# Mutational analysis of a nanobody designed against the anti-restriction nuclease

The target is the anti-restriction nuclease: MIIDSQSVVQYTIKIDILEELYKFLPNLYYSIVNELVEELHLENNDFLIGTYKDLSKAGYFYVIPAPGKSIDDVLKTIMIYVHDYEIEDYFE

The starting nanobody (VHH), numbered sequentially along its chain, is: QVQLQESGGGLVQAGGSLRLSCAASGNTSSVRSMGWYRQAPGKEREFVAAIDRKGLAAYADSVKGRFTISRDNAKNTVYLQMNSLKPEDTAVYYCASRRKEYWGQGTQVTVSS

A model of the two together, with the target as the first chain:
Amino acid sequence: MIIDSQSVVQYTIKIDILEELYKFLPNLYYSIVNELVEELHLENNDFLIGTYKDLSKAGYFYVIPAPGKSIDDVLKTIMIYVHDYEIEDYFE
Amino acid sequence: QVQLQESGGGLVQAGGSLRLSCAASGNTSSVRSMGWYRQAPGKEREFVAAIDRKGLAAYADSVKGRFTISRDNAKNTVYLQMNSLKPEDTAVYYCASRRKEYWGQGTQVTVSS
């Protein structure tokens, strides 16, 4: 009996502080998001993350955990990286 | 400008526990998220755990459920509680800033069977 190939599960997440950053400082938003995605991929091999081209989707990311990896664990990792940018300091 | 000093390594039997500490000194206001990494003989250095200033933690799959990272911001110290240790946990453990700009010198952990 052949067991089905593993399914890819894709999530869409919204990171509110990044959506807020886009509204006020869009050039900084793109710089941070590019670095964030690059750093996450360089240092982690158990999920994929990316952005959407649609400008109405600023602050949204697609996330694809590796099979068996919890989305909750992946979100914790992503938020650690996001928090290090201390984005709220740019708003005062 | 930031110095990181690990302590708490040693020899322990399989199934045992150790608690590692990483004390930061110098310009500690620039210290943000911190992590633990390890390198076993003949292997590449690998991620173990990380924690941000607010206490949010993430772990490698190989240690989840057995290791706990924590921090005391008043003492500028990060801890790694290692329970249910296995021989494959044997490595030099390093603490580092997330962007890897500051590293400690490492502490040896050896788990005998």

All structures and binding outcomes described here are computed, and none comes from an experiment.

## 1. S33T + R98N + K100R

The variant S33T + R98N + K100R underperforms the starting design in silico. Originally, S33 in CDR1 hydrogen-bonds to target D84, while R98 in CDR3 forms salt bridges with target E39 and D84 and rests against Y81. Nearby, binder K100 only grazes target E43. The variant cannot be placed reliably, so its contacts are unknown. Disturbing both partners of D84 may be costly, but no single mutation can be blamed.

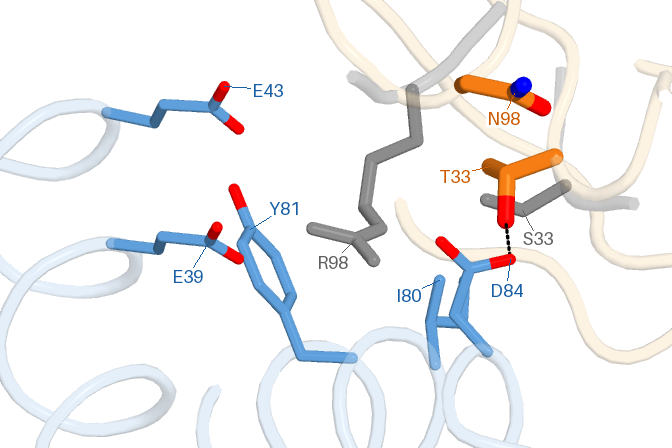
R98N and S33T are shown with old side chains in gray, new ones in orange, and target E39, Y81, D84 and their neighbours in blue. Each close-up shows one of several predicted models, with close polar atoms joined by dashes; the text follows the consensus of the predictions, so the two can differ.

## 2. D52V + R99H

D52V + R99H is predicted to weaken binding. In the starting design, D52 in CDR2 lies against target I80 and hydrogen-bonds to H83, and R99 in CDR3 pairs with target E35 and E39. A valine side chain cannot hydrogen-bond, and histidine is shorter than arginine and usually neutral. Either loss could matter, although the model offers no dependable complex to inspect.

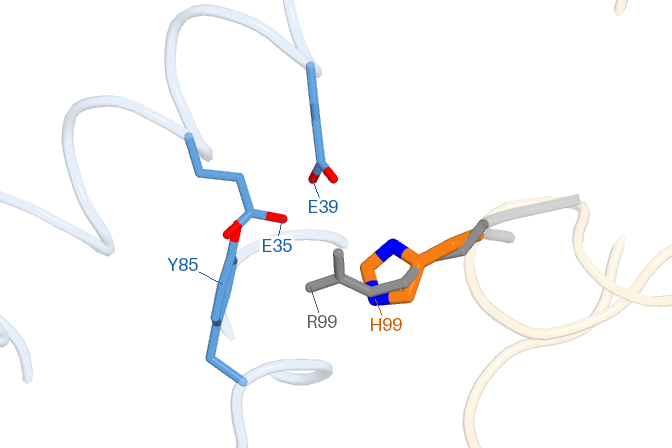
R99H is shown near target E35, E39 and Y85, with the variant laid onto the earlier design's pose.

## 3. R32K + D52S

With R32K + D52S, the nanobody is less likely to bind, by the model. R32 in CDR1 originally forms a salt bridge with target E86 and a hydrogen bond to the backbone of D84. Lysine keeps that positive charge, whereas serine at binder position 52 may be too short to reach target H83. The variant's binding geometry is unresolved, and the starting design remains the current lead.

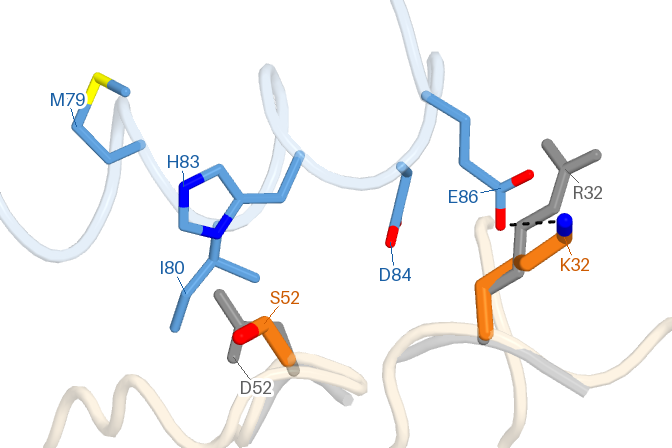
R32K and D52S appear alongside target I80, H83, D84 and E86.

## 4. R32K + A58V + K100R

The combination R32K + A58V + K100R outperforms the starting design in silico. K32 retains the salt bridge to target E86, though the backbone hydrogen bond to D84 is absent here. In CDR2, A58 only skims target T77 and I80, whereas the larger valine settles against I80. R100 likewise turns a marginal approach to target E43 into real contact. Framework D61 loses its salt bridge to target K69.

Fuller packing plausibly explains the gain, but the individual contributions cannot be separated. All three mutations are carried forward.

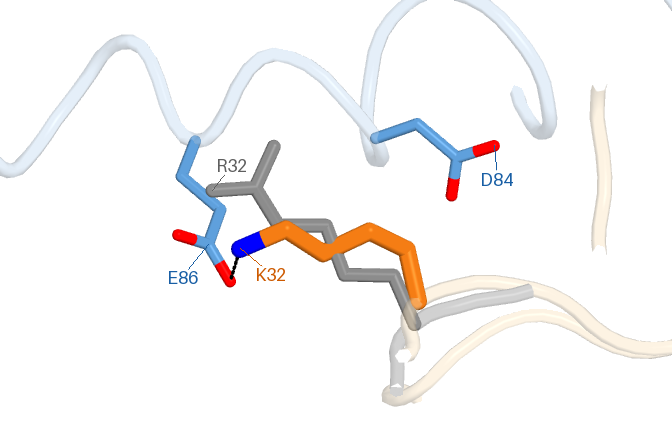
R32K is drawn beside target D84 and E86.

## 5. A57T

A57T is predicted to be tolerated, performing about as well as the current lead. This CDR2 alanine has only glancing contact with target K76 and I80, and threonine merely brushes K76. The added hydroxyl and methyl groups seem to find no useful partner, and the mutation is not retained.

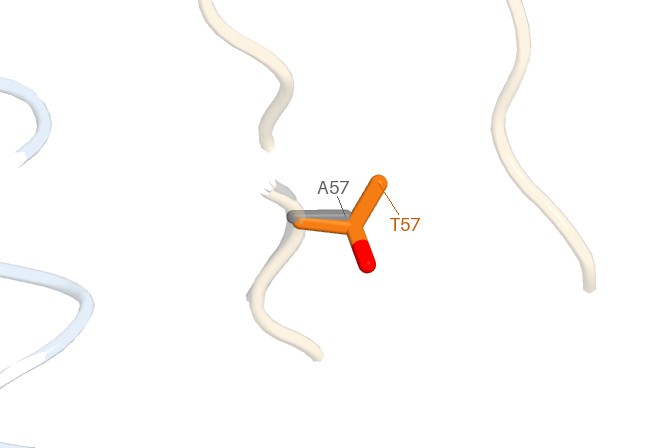
A57T is shown with no target residue close enough to be drawn.

## 6. R99W

R99W is predicted to be advantageous. In the current lead, this CDR3 arginine forms a salt bridge with target E39. Tryptophan instead spreads across target E35, E39, Y81 and Y85, while binder R98 also loses its salt bridge to E39. Despite the acidic surroundings, burying a broad aromatic ring beside the tyrosines appears to be worth more than those charge pairs. W99 becomes part of the current lead.

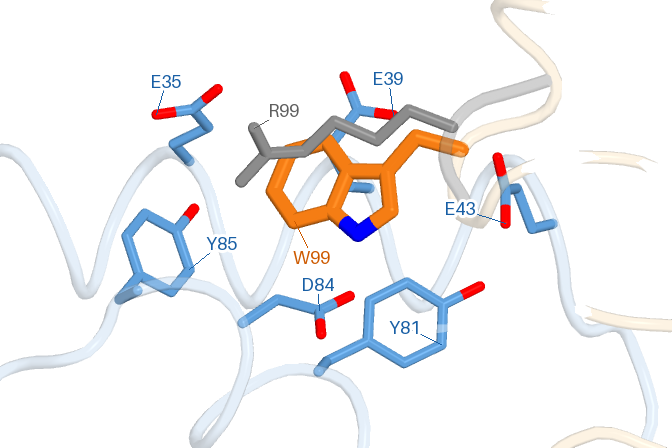
R99W is seen among target E35, E39, Y81 and Y85.

## 7. K32R + D52G + V58Q

K32R + D52G + V58Q is predicted to be severely damaging, and no reliable binding arrangement emerges. Arginine at position 32 already pairs with target E86 in the starting design, so suspicion falls more on the CDR2 mutations. Glycine removes the side chain that meets target I80 and H83. Glutamine introduces a longer, polar group where V58 nestles among target D73, K76 and I80.

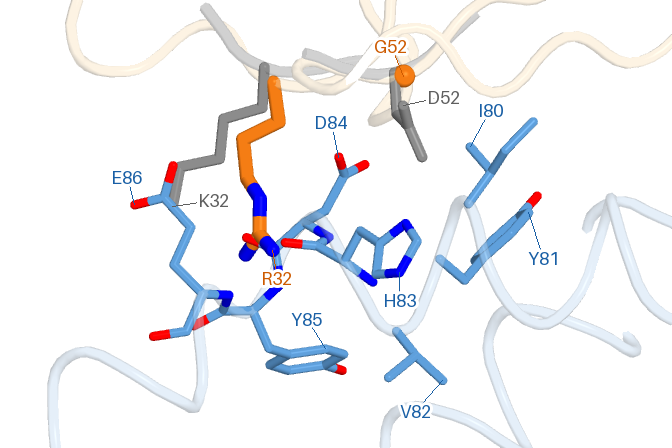
K32R and D52G are overlaid on the earlier design's pose near target I80, H83, D84 and E86.

## 8. L56I + W99H

In silico, L56I + W99H underperforms the current lead by a wide margin. L56 in CDR2 sits against K76, M79 and I80 on a target helix, but isoleucine, which branches closer to the backbone, no longer reaches M79. H99 hydrogen-bonds to target E39 while giving up E35, Y81 and Y85, and binder R98 regains its salt bridge to E39. The polar gains apparently fail to repay the packing lost across the two sites.

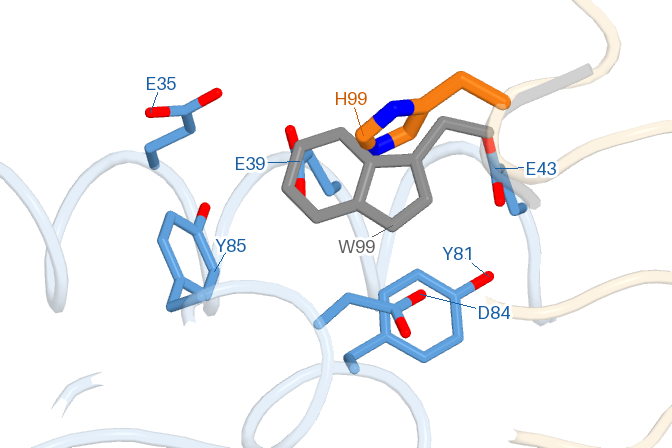
W99H is pictured with target E35, E39, Y81 and Y85.

## 9. D52L + Y59L + R98K

By the model, D52L + Y59L + R98K is far less likely to bind. Leucine cannot reproduce the hydrogen bond from D52 to target H83. Y59 in CDR2 has only slight contact with target D73, while R98 leans on target Y81 and D84. With no trustworthy structure for the variant, the cause stays open, although replacement of D52 again accompanies a loss.

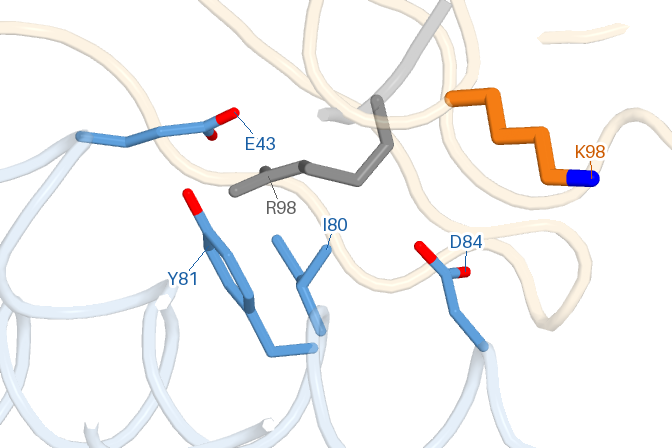
R98K is superimposed on the earlier design's pose beside target E43, Y81 and D84.

## 10. L56S + A57T

The pair L56S + A57T is predicted to weaken binding greatly. Small, polar serine is a poor substitute for a leucine that covers target M79, I80 and K76, whereas binder position 57 hardly engages the target. Lost hydrophobic contact at position 56 is therefore the likelier explanation, but the variant's placement is too uncertain to confirm it.

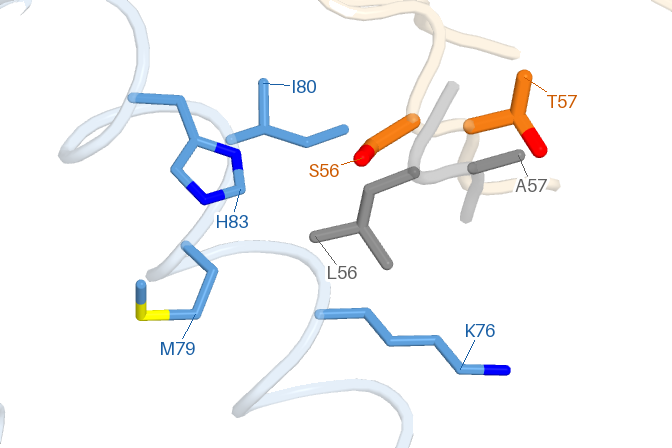
L56S and A57T are displayed with target K76, M79, I80 and H83.

## 11. A57T

A57T alone, now on the background containing W99, underperforms in silico. As before, alanine lightly touches target K76 and I80, and threonine keeps only the faint contact with K76. These contacts do not explain why a previously neutral mutation now carries a cost. The current lead is unchanged.

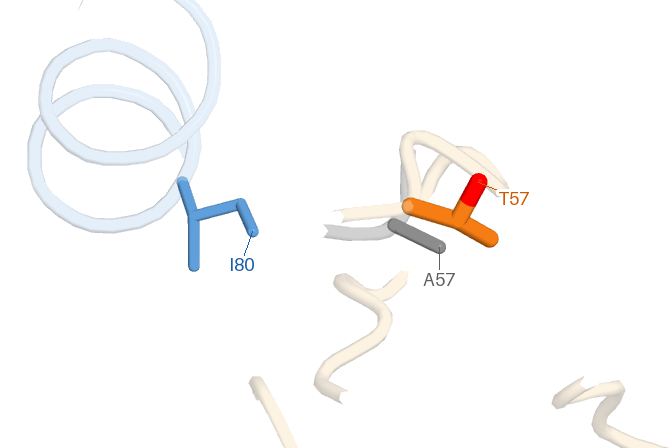
A57T is shown next to target I80.

## 12. A57T + R98N

Together, A57T + R98N are predicted to strengthen binding. T57 stays at the fringe of target K76 and I80. Where R98 lies against target Y81 and D84, the shorter asparagine only just reaches D84. Meanwhile, binder W99 leaves target E35 and E39 and gains contact with I80.

Because A57T alone is unfavourable on the same background, the gain points to R98N, at least in the company of T57. A smaller neighbour may let the tryptophan move onto a more hydrophobic surface, a benefit unavailable in variant 1, which has R98N without W99. Both mutations are carried forward.

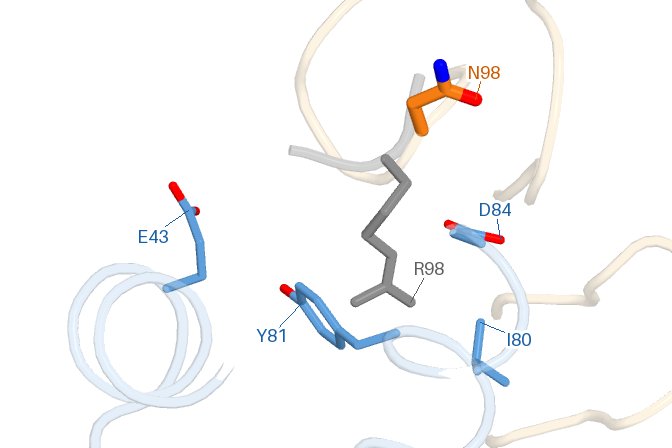
R98N appears with target E43, I80, Y81 and D84.

## 13. S33T + W99R

S33T + W99R heavily underperforms the current lead in silico. T33 keeps a hydrogen bond to target D84 and touches I80, but lacks serine's backbone hydrogen bond. R99 forms salt bridges with target E39, E43 and D84 and still meets Y81, yet abandons tryptophan's contacts with T77 and I80. Binder K32 exchanges its salt bridge with target E86 for a hydrogen bond to the D84 backbone, and binder V58 loses target D73.

As in variant 6, charge pairing at position 99 seems a poor trade for aromatic packing, though S33T may share responsibility.

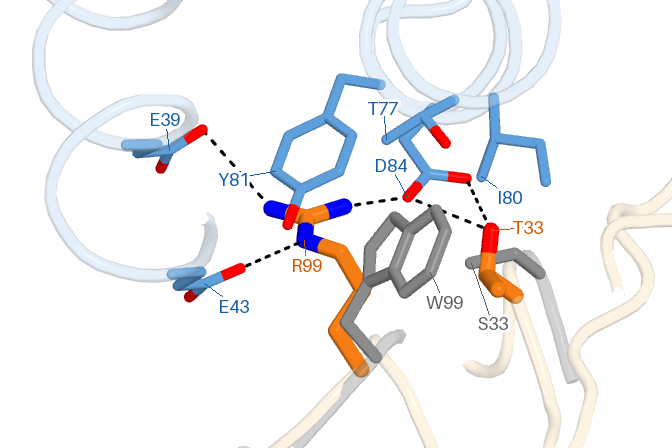
W99R and S33T are drawn among target E39, E43, T77, I80, Y81 and D84.

## 14. A50G + V58A

A50G + V58A makes the nanobody much less likely to bind, by the model. Both mutations trim CDR2 side chains near target I80: A50 just skirts it, and V58 presses against it together with D73 and K76. Removing these methyl groups could leave the helix poorly covered, and glycine may also loosen the binder's backbone. No credible complex is available to test either idea.

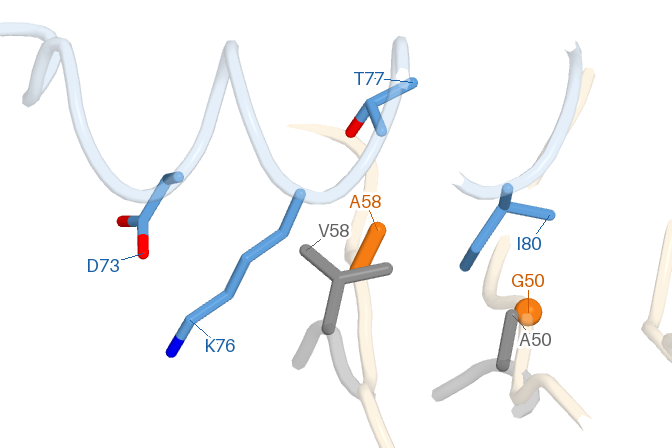
V58A and A50G are seen with target D73, K76, T77 and I80.

## 15. L56F + Y59D

The CDR2 mutations L56F + Y59D are predicted to be highly damaging. Phenylalanine is hydrophobic, but its rigid ring may not fit where leucine meets target K76, M79 and I80. Aspartate at position 59 could be repelled by target D73, which the tyrosine grazes. Both explanations are tentative, since the model does not settle on a binding mode.

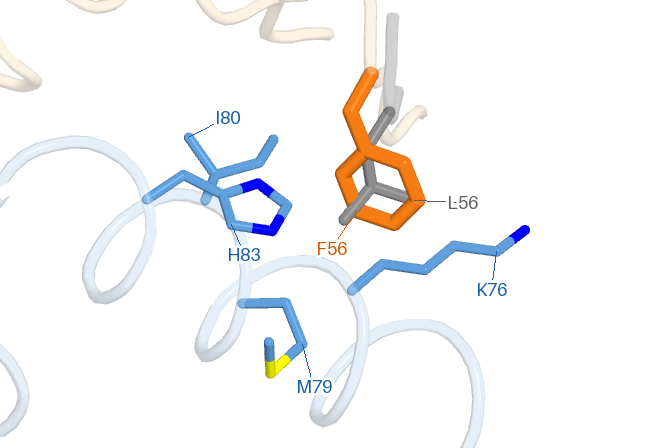
L56F is pictured beside target K76, M79, I80 and H83.

## 16. S33E + W99V

S33E + W99V is predicted to weaken binding sharply, leaving the variant's position on the target undetermined. Glutamate puts a negative charge where serine hydrogen-bonds to the acidic target residue D84. Valine, although nonpolar, is probably too small to span target T77, I80 and Y81 as tryptophan does. Neither mutation is kept.

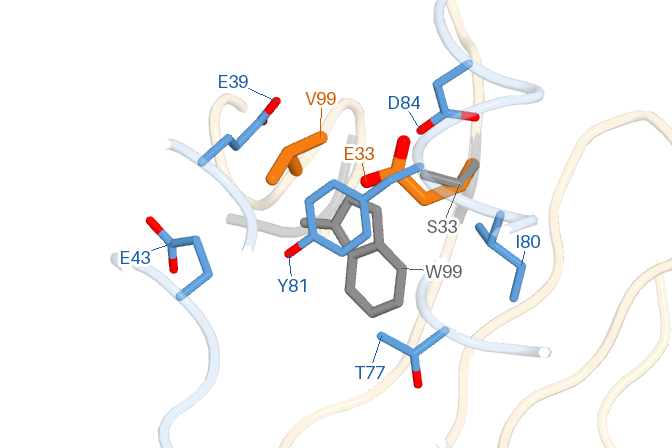
W99V and S33E are laid onto the earlier design's pose near target T77, I80, Y81 and D84.

## The final design and the target's preferences

The best design overall is variant 12, which carries R32K + A57T + A58V + R98N + R99W + K100R. It far outperforms the starting nanobody in silico, and its interface is modelled with confidence.

Its sequence is: QVQLQESGGGLVQAGGSLRLSCAASGNTSSVKSMGWYRQAPGKEREFVAAIDRKGLTVYADSVKGRFTISRDNAKNTVYLQMNSLKPEDTAVYYCASNWREYWGQGTQVTVSS

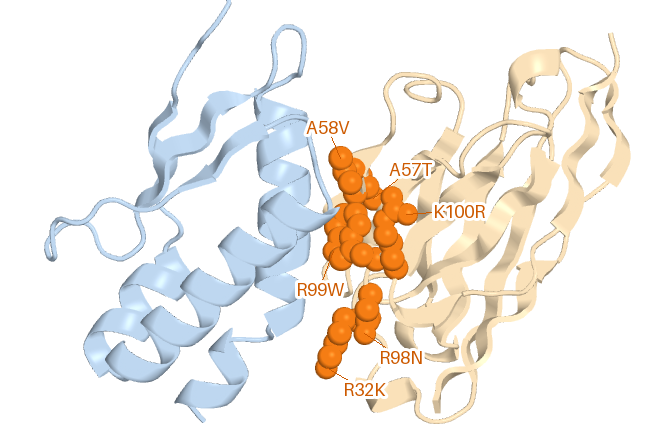
The final complex is shown with the target in pale blue, the binder in pale orange, and side chains that differ from the start as orange spheres.

The predictions favour a binder that covers the helical surface around target I80 with well-fitted nonpolar side chains. Leucine at binder position 56 meets K76, M79 and I80, valine at 58 meets D73, K76 and I80, and tryptophan at 99 spans T77, I80 and Y81. With that tryptophan and T57 present, asparagine is preferred to arginine at 98. Threonine at 57 shows no benefit of its own.

Around this core, the predictions favour short hydrogen-bonding residues, with binder S33 facing target D84 and binder D52 facing target H83. Every variant replacing either fares worse, though always alongside other mutations. Basic side chains complement the acidic rim: binder K32 and R53 pair with target E86, K54 with E88, framework K64 with D73, and R100 with E43.

The computed results argue against shrinking or reshaping the side chains at 56 and 58, and against adding acids opposite target D73 or D84, although this evidence comes from combined mutations. The most direct lesson concerns position 99, where even beside an acidic patch the predictions favour a large aromatic ring over additional salt bridges.